Nanobody variants against limonene-1,2-epoxide hydrolase

The starting design is a nanobody (VHH) of 123 residues with no reliably modelled position on its target, limonene-1,2-epoxide hydrolase from Rhodococcus erythropolis. Every structure and every effect on binding described here comes from computation, not from measurement.

Target sequence: TSKIEQPRWASKDSAAGAASTPDEKIVLEFMDALTSNDAAKLIEYFAEDTMYQNMPLPPAYGRDAVEQTLAGLFTVMSIDAVETFHIGSSNGLVYTERVDVLRALPTGKSYNLSILGVFQLTEGKITGWRDYFDLREFEEAVDLPLRG

Starting design: EVQLVESGGGLVQAGGSLRLSCAASGFTVSDNPMGWYRQAPGKQRVVVASIFTGGSTLYSNSVKGRFTISRDNAKNTVYLQMNSLKPEDTAVYYCAKYNKEKIVSFNDVQLYWGQGTQVTVSS

Predicted structure:
Amino acid sequence: TSKIEQPRWASKDSAAGAASTPDEKIVLEFMDALTSNDAAKLIEYFAEDTMYQNMPLPPAYGRDAVEQTLAGLFTVMSIDAVETFHIGSSNGLVYTERVDVLRALPTGKSYNLSILGVFQLTEGKITGWRDYFDLREFEEAVDLPLRG
Amino acid sequence: EVQLVESGGGLVQAGGSLRLSCAASGFTVSDNPMGWYRQAPGKQRVVVASIFTGGSTLYSNSVKGRFTISRDNAKNTVYLQMNSLKPEDTAVYYCAKYNKEKIVSFNDVQLYWGQGTQVTVSS
Repeated sequence: TSKIEQPRWASKDSAAGAASTPDEKIVLEFMDALTSNDAAKLIEYFAEDTMYQNMPLPPAYGRDAVEQTLAGLFTVMSIDAVETFHIGSSNGLVYTERVDVLRALPTGKSYNLSILGVFQLTEGKITGWRDYFDLREFEEAVDLPLRG
Repeated sequence: EVQLVESGGGLVQAGGSLRLSCAASGFTVSDNPMGWYRQAPGKQRVVVASIFTGGSTLYSNSVKGRFTISRDNAKNTVYLQMNSLKPEDTAVYYCAKYNKEKIVSFNDVQLYWGQGTQVTVSS
């Protein structure tokens, strides 16, 4: 998969996307793992008491529900690339500013989705993952309705 | 009623070839995006190839250059030609009909599946 061209607003210092803390390192490893499109691999990063939410959509609570959500995603979408431009931490949370290249399998259309991600980790495992993005723009670009 | 029936699986030596077939009824394959998925033991079901209504195709990186999806509109059948097979290609292979539907979450997207056909690649 081709690397995403950096946008002009991204830091020109390659260290801006580099981890400064152990939790940031884990989050970057998880970002790299997303392109596996493998829910069983991804769920190993999560604690039992955890949550995952694409913020325009309902949350999943608990490790089993998170795994089911990820598995469901990969039957209809492929994450073809992830490029994290900025990573940082504040008040015990890790933040990523990134682009995920998402391909909707039913339509064959792809979109470079800009995402701000928020992660909470406890003892090296994800206890919370929330992604903020423009759902309407994504639905229109890939011709896949996702709203309830 | 939508039905998809896969056939053509079997045991084959590494480096060998197989051709899978998906006979469809209840809809016209050329009017619908179609795909082949596979599921290895203990793993999730993942896409390997798609063919769209206009005839364009997409492949996962793991099979690109080795697998070819095609269709025969007169027979209402989708094929997967698998060449240069590797042990990691061992899986149950499923044909899928894609639909667009209003979704509350990704888990609510409905795909129509066949029964699957086992492919086993020995080293």

Residues are numbered sequentially along each chain, not by an antibody scheme. Each trial edits the working design, meaning the best variant up to that point.

1. Binder Tyr98 to Trp, in CDR3, leaves predicted affinity as poor as before. The nanobody cannot be placed reliably with either ring, so there are no contacts to compare. Tyr98 stays.

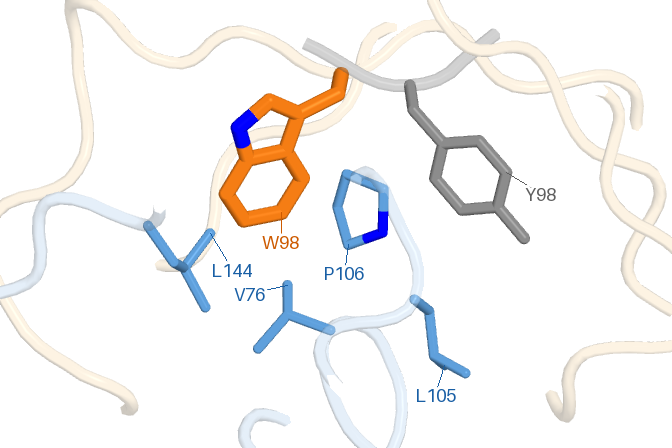
Tyr98 to Trp, with the old side chain in gray, the new one in orange, and target Val76, Leu105, Pro106 and Leu144 in blue. Only one of the repeated predictions is pictured each time, with dashes for its possible hydrogen bonds; the text goes by what most predictions agree on, which may be fewer bonds.

2. Binder Pro33 to Met, in CDR1, makes no difference to the poor predicted affinity. Exchanging a rigid ring for a flexible hydrophobic chain leaves the binding mode undefined, and the starting sequence remains the working design.

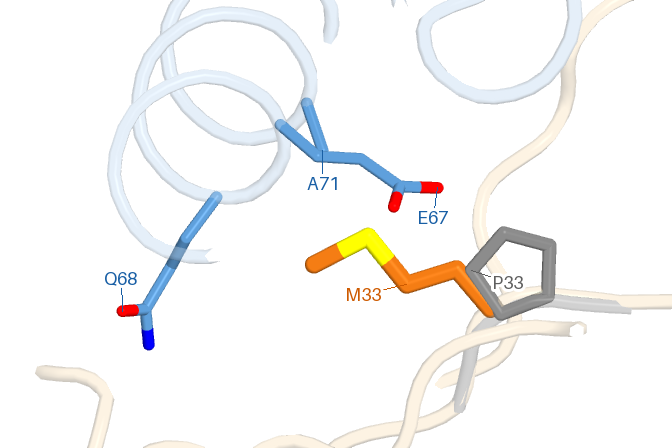
Pro33 to Met near target Glu67, Gln68 and Ala71, with the old binder laid onto the new pose.

3. With binder Val104 to Arg, in CDR3, predicted affinity is much higher. The nanobody now takes up a defined position, with Arg104 against Gly148, the last residue of the target chain. The arginine forms no salt bridge, and this contact alone does not explain so large a gain. One possibility is that the site suits a polar side chain better than a purely hydrophobic one. Arg104 enters the working design.

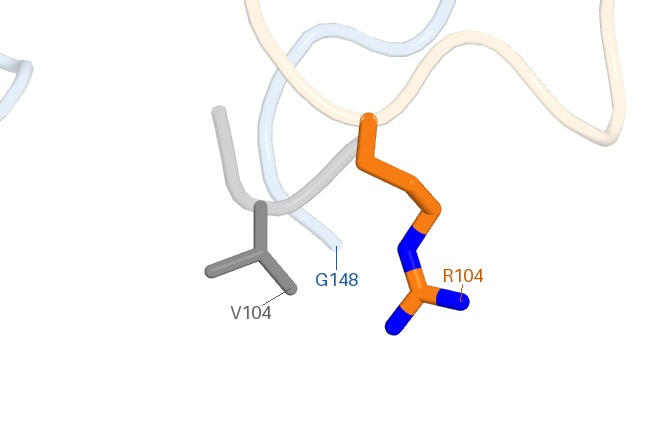
Val104 to Arg beside target Gly148, with the old binder laid onto the new pose.

4. Binder Phe106 to Leu, in CDR3, gives much lower predicted affinity. The phenylalanine sits among target Leu57, Leu73, Met77 and Leu146, a hydrophobic cluster drawn from loops, a helix and a strand. With leucine, the complex can no longer be modelled with confidence. Leucine is hydrophobic too, which suggests that the cluster needs the size and flat shape of the phenyl ring. Phe106 is kept.

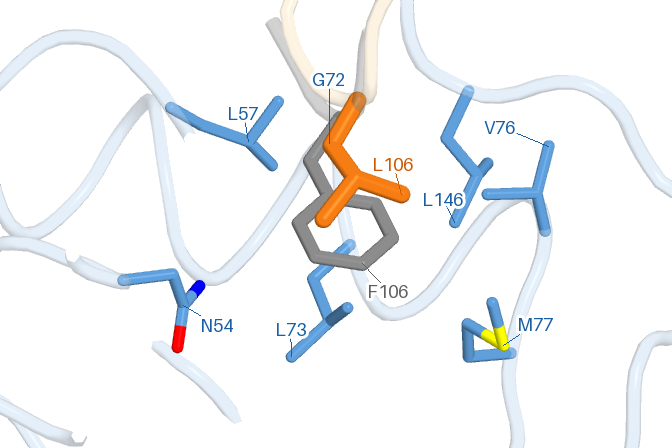
Phe106 to Leu among target Asn54, Leu57, Gly72, Leu73, Val76, Met77 and Leu146.

5. After binder Leu58 to Asp, in CDR2, predicted affinity is higher. The leucine only grazes target Ser78, Asp80, Arg103 and Leu105, whereas the aspartate forms a salt bridge with Arg103, on a target strand. Trading marginal contact for a charge pair is the likely benefit. Nearby, binder Val47 meets target Leu105, and binder Phe52 moves from target Arg103 and Leu105 to Pro106 and Thr107. Asp58 is carried forward with Arg104.

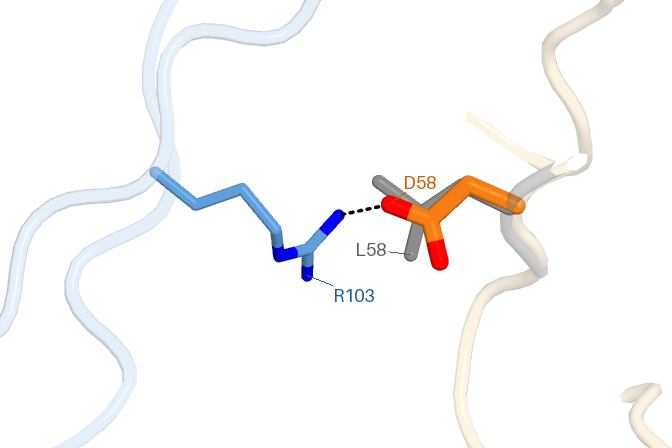
Leu58 to Asp beside target Arg103, with the old binder laid onto the new pose.

6. Binder Phe52 to Leu, in CDR2, leaves predicted affinity about the same. The ring lies along target loop residues Pro106, Thr107 and Gly108, while leucine reaches only Thr107. Elsewhere, binder Gln44 gains packing and a hydrogen bond with target Glu67, which may offset the loss. The working design retains Phe52.

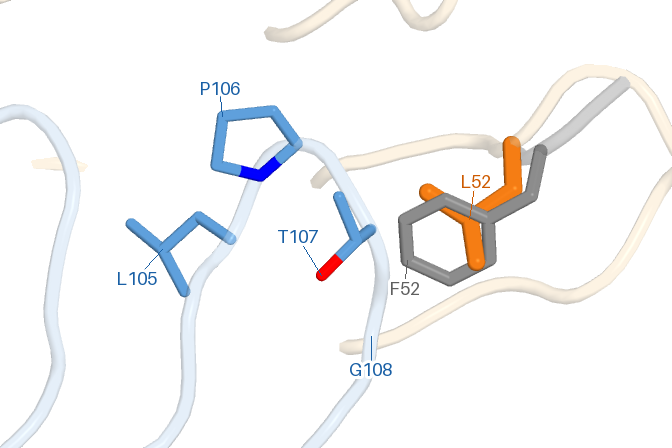
Phe52 to Leu alongside target Leu105, Pro106, Thr107 and Gly108.

7. For binder Arg104 to Thr, in CDR3, predicted affinity is higher. Threonine rests against target Gly148 just as arginine does, so the contacts do not account for the gain. Neither length nor positive charge appears necessary here. Threonine is close to the original valine in shape but bears a hydroxyl, so a preference for a compact polar residue would fit all three variants. The working design now carries Asp58 and Thr104.

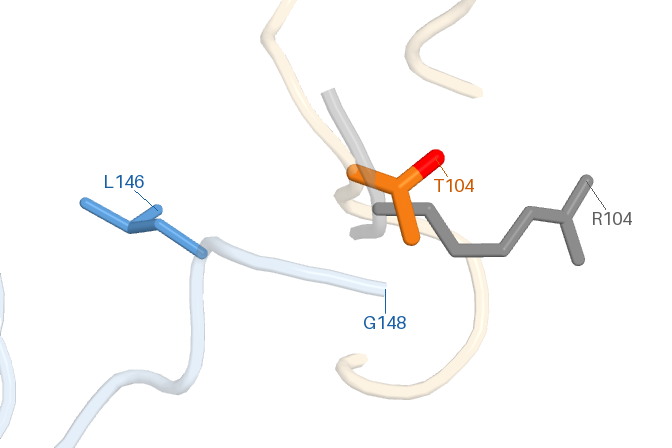
Arg104 to Thr near target Leu146 and Gly148.

8. Binder Phe52 to Leu, this time alongside Thr104, makes predicted affinity much lower. Leucine holds on to target Pro106 and Thr107 but loses Gly108, and the nanobody shifts. Binder Tyr98 leaves target Leu105 for Val76 and Leu144. Binder Lys100 gives up its hydrogen bond to the backbone of target Asp143 and moves from target Leu144 to Pro145. The ring may help hold this particular orientation, and the contrast with trial 6 suggests that tolerance of an edit depends on the rest of the sequence. Phe52 stays.

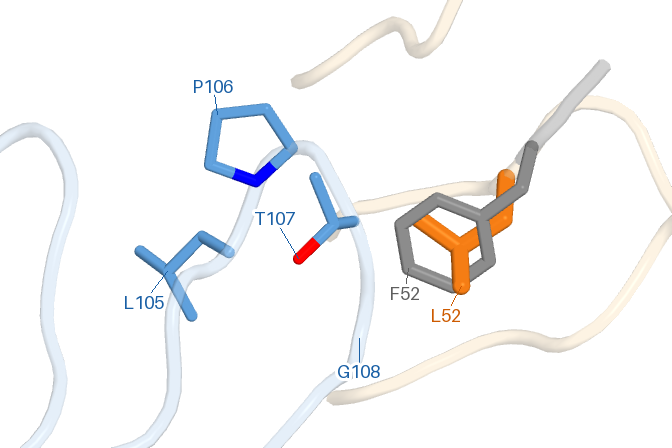
Phe52 to Leu, shown with target Leu105, Pro106, Thr107 and Gly108.

9. With binder Ser105 to Gly, in CDR3, predicted affinity is essentially unchanged. Glycine loses serine's contact with target Pro58 but keeps the hydrogen bond to target Leu146, which joins the two backbones and needs no side chain. Binder Asn107 loses a backbone hydrogen bond to target Gln68, while binder Phe106 gains contact with target Thr69. The serine side chain seems to contribute little, but the edit brings no advantage and is not adopted.

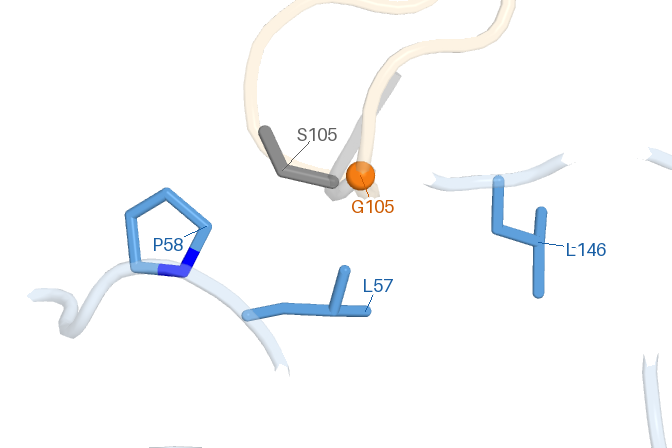
Ser105 to Gly near target Leu57, Pro58 and Leu146.

10. Binder Leu111 to Ile, in CDR3, results in far lower predicted affinity. Leucine leans on Thr75 in a target helix, and isoleucine touches both Thr75 and Val76. Binder Gln44 also reaches target Asp38, and binder Ile103 reaches target Arg147 and Gly148. However, binder Tyr98 loses target Leu105, and binder Lys100 loses target Leu144 and its hydrogen bond to the Asp143 backbone. Branching closer to the main chain may fit poorly against the helix and unsettle the rest of CDR3. Leu111 is retained.

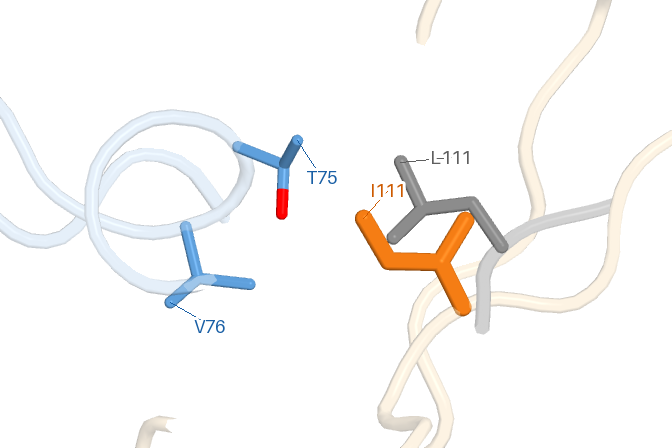
Leu111 to Ile beside target Thr75 and Val76.

11. After binder Phe106 to His, in CDR3, predicted affinity is much lower. Phenylalanine nestles among target Leu57, Gly72, Leu73, Val76, Met77 and Leu146, whereas histidine touches only target Pro58. The nanobody moves, binder Tyr98 trades target Leu105 for Leu144 and Pro145, and binder Lys100 loses the same contacts as in trial 10. The smaller, polar ring is probably a poor match for this oily pocket. Together with trial 4, this implies that neither aromaticity nor hydrophobicity suffices alone. Phe106 remains.

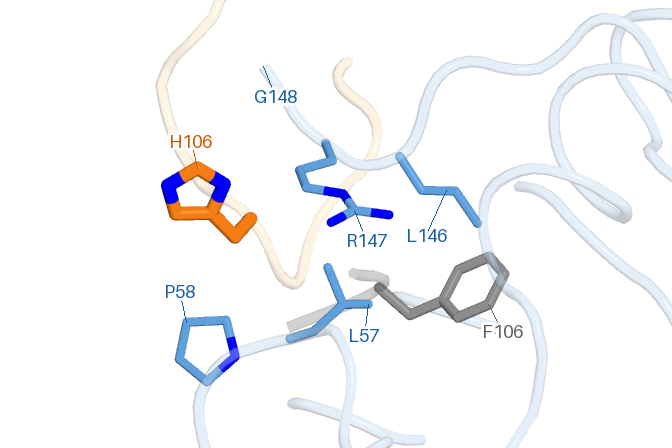
Phe106 to His near target Leu57, Pro58, Leu146, Arg147 and Gly148, with the old binder laid onto the new pose.

12. Binder Ile103 to Val, in CDR3, gives lower predicted affinity. Isoleucine contacts target Val76 and Leu144. Valine instead lies against target Pro145 and Leu146 and makes a main-chain hydrogen bond with Gly148. The hydrogen bonds from binder Lys100 and Ser105 to the backbone of target Asp143 and Leu146 disappear. The shorter side chain may be unable to span the gap between the target's helix and its C-terminal tail. The working design keeps Ile103.

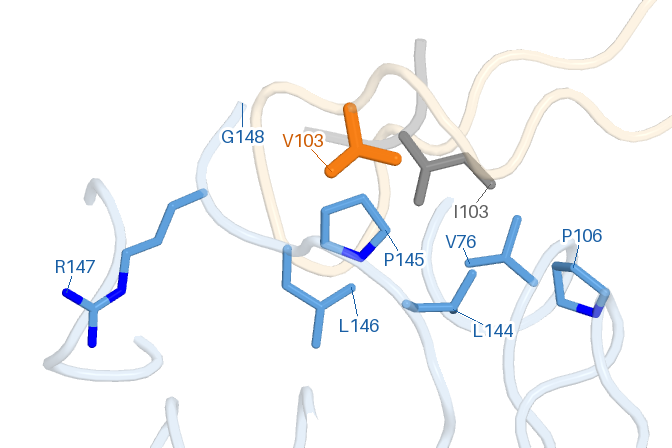
Ile103 to Val with target Val76, Pro106 and Leu144 through Gly148.

13. With binder Asp58 to Leu, which restores the starting residue in CDR2, predicted affinity is far lower. Leucine touches target Arg103 and Leu105 but cannot form the salt bridge. In CDR3, binder Lys100 loses target Leu144 and its bond to the Asp143 backbone, and binder Ile103 loses target Val76. As in trial 5, the charge pair appears more valuable than hydrophobic contact here. Asp58 stays.

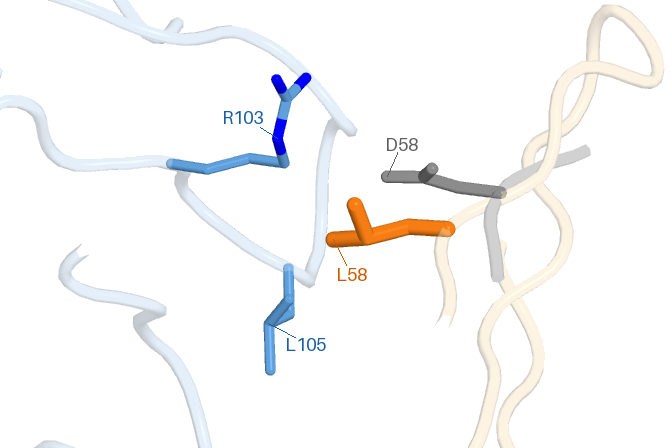
Asp58 to Leu beside target Arg103 and Leu105.

14. Binder Tyr98 to Trp, in CDR3 and now alongside Asp58 and Thr104, makes predicted affinity much lower. Both rings rest on target Leu105 and Pro106, so the local contacts do not explain the drop. Elsewhere, binder Lys100 slips from target Leu144 to Pro145 and loses its bond to the Asp143 backbone, while binder Ile103 parts from target Val76. The bulkier indole may displace the neighbouring stretch of CDR3. New contacts from binder Gln44 to target Asp38 and Ala39 evidently do not compensate, and Tyr98 is kept.

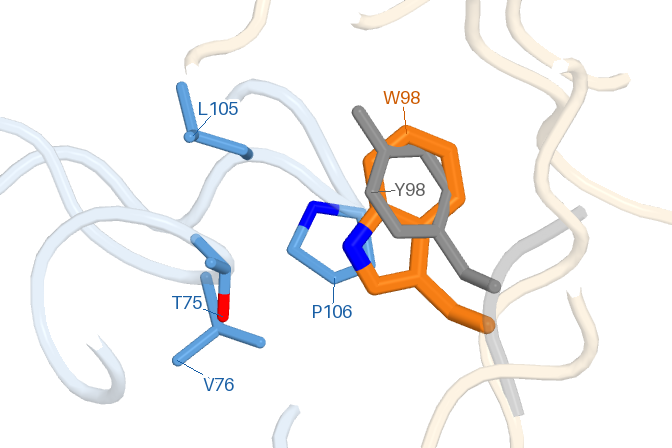
Tyr98 to Trp near target Thr75, Val76, Leu105 and Pro106.

The best design overall is the one from trial 7, which differs from the start by Leu58 to Asp and Val104 to Thr. Its predicted affinity is much higher than that of the starting design, and its interface is modelled with moderate confidence.

Final design: EVQLVESGGGLVQAGGSLRLSCAASGFTVSDNPMGWYRQAPGKQRVVVASIFTGGSTDYSNSVKGRFTISRDNAKNTVYLQMNSLKPEDTAVYYCAKYNKEKITSFNDVQLYWGQGTQVTVSS

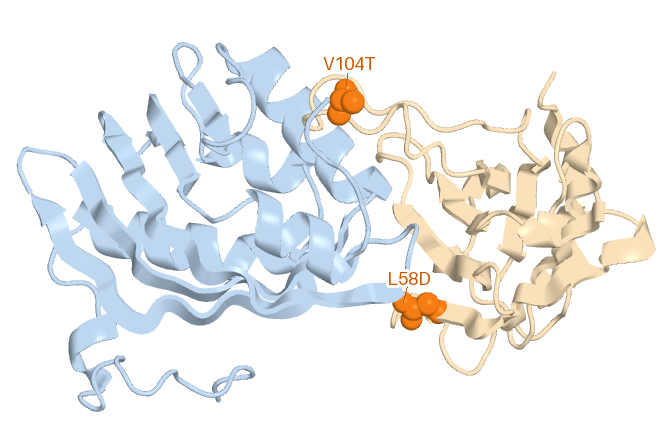
The whole final complex, with the target in pale blue, the binder in pale orange, and the side chains that differ from the start as orange spheres.

Against this target, the predictions favor a phenyl ring at binder position 106, seated in the pocket around target Leu57, Leu73, Met77 and Leu146, and an acidic residue at binder position 58, facing target Arg103. Along the target's C-terminal tail they favor a compact polar residue at binder position 104 and the reach of isoleucine at 103, while binder position 105 accepts serine or glycine, both of which keep the backbone hydrogen bond. They also favor binder Leu111 against target Thr75, and binder Phe52 and Tyr98 on the loop around target Pro106.

On the binder, the predictions argue against leucine or histidine at 106, leucine at 58, valine at 103 or 104, isoleucine at 111, tryptophan at 98 and, with Thr104 present, leucine at 52. Many variants with lower predicted affinity also lose the hydrogen bond from binder Lys100 to the backbone of target Asp143, so that bond looks worth preserving, although no trial isolates it.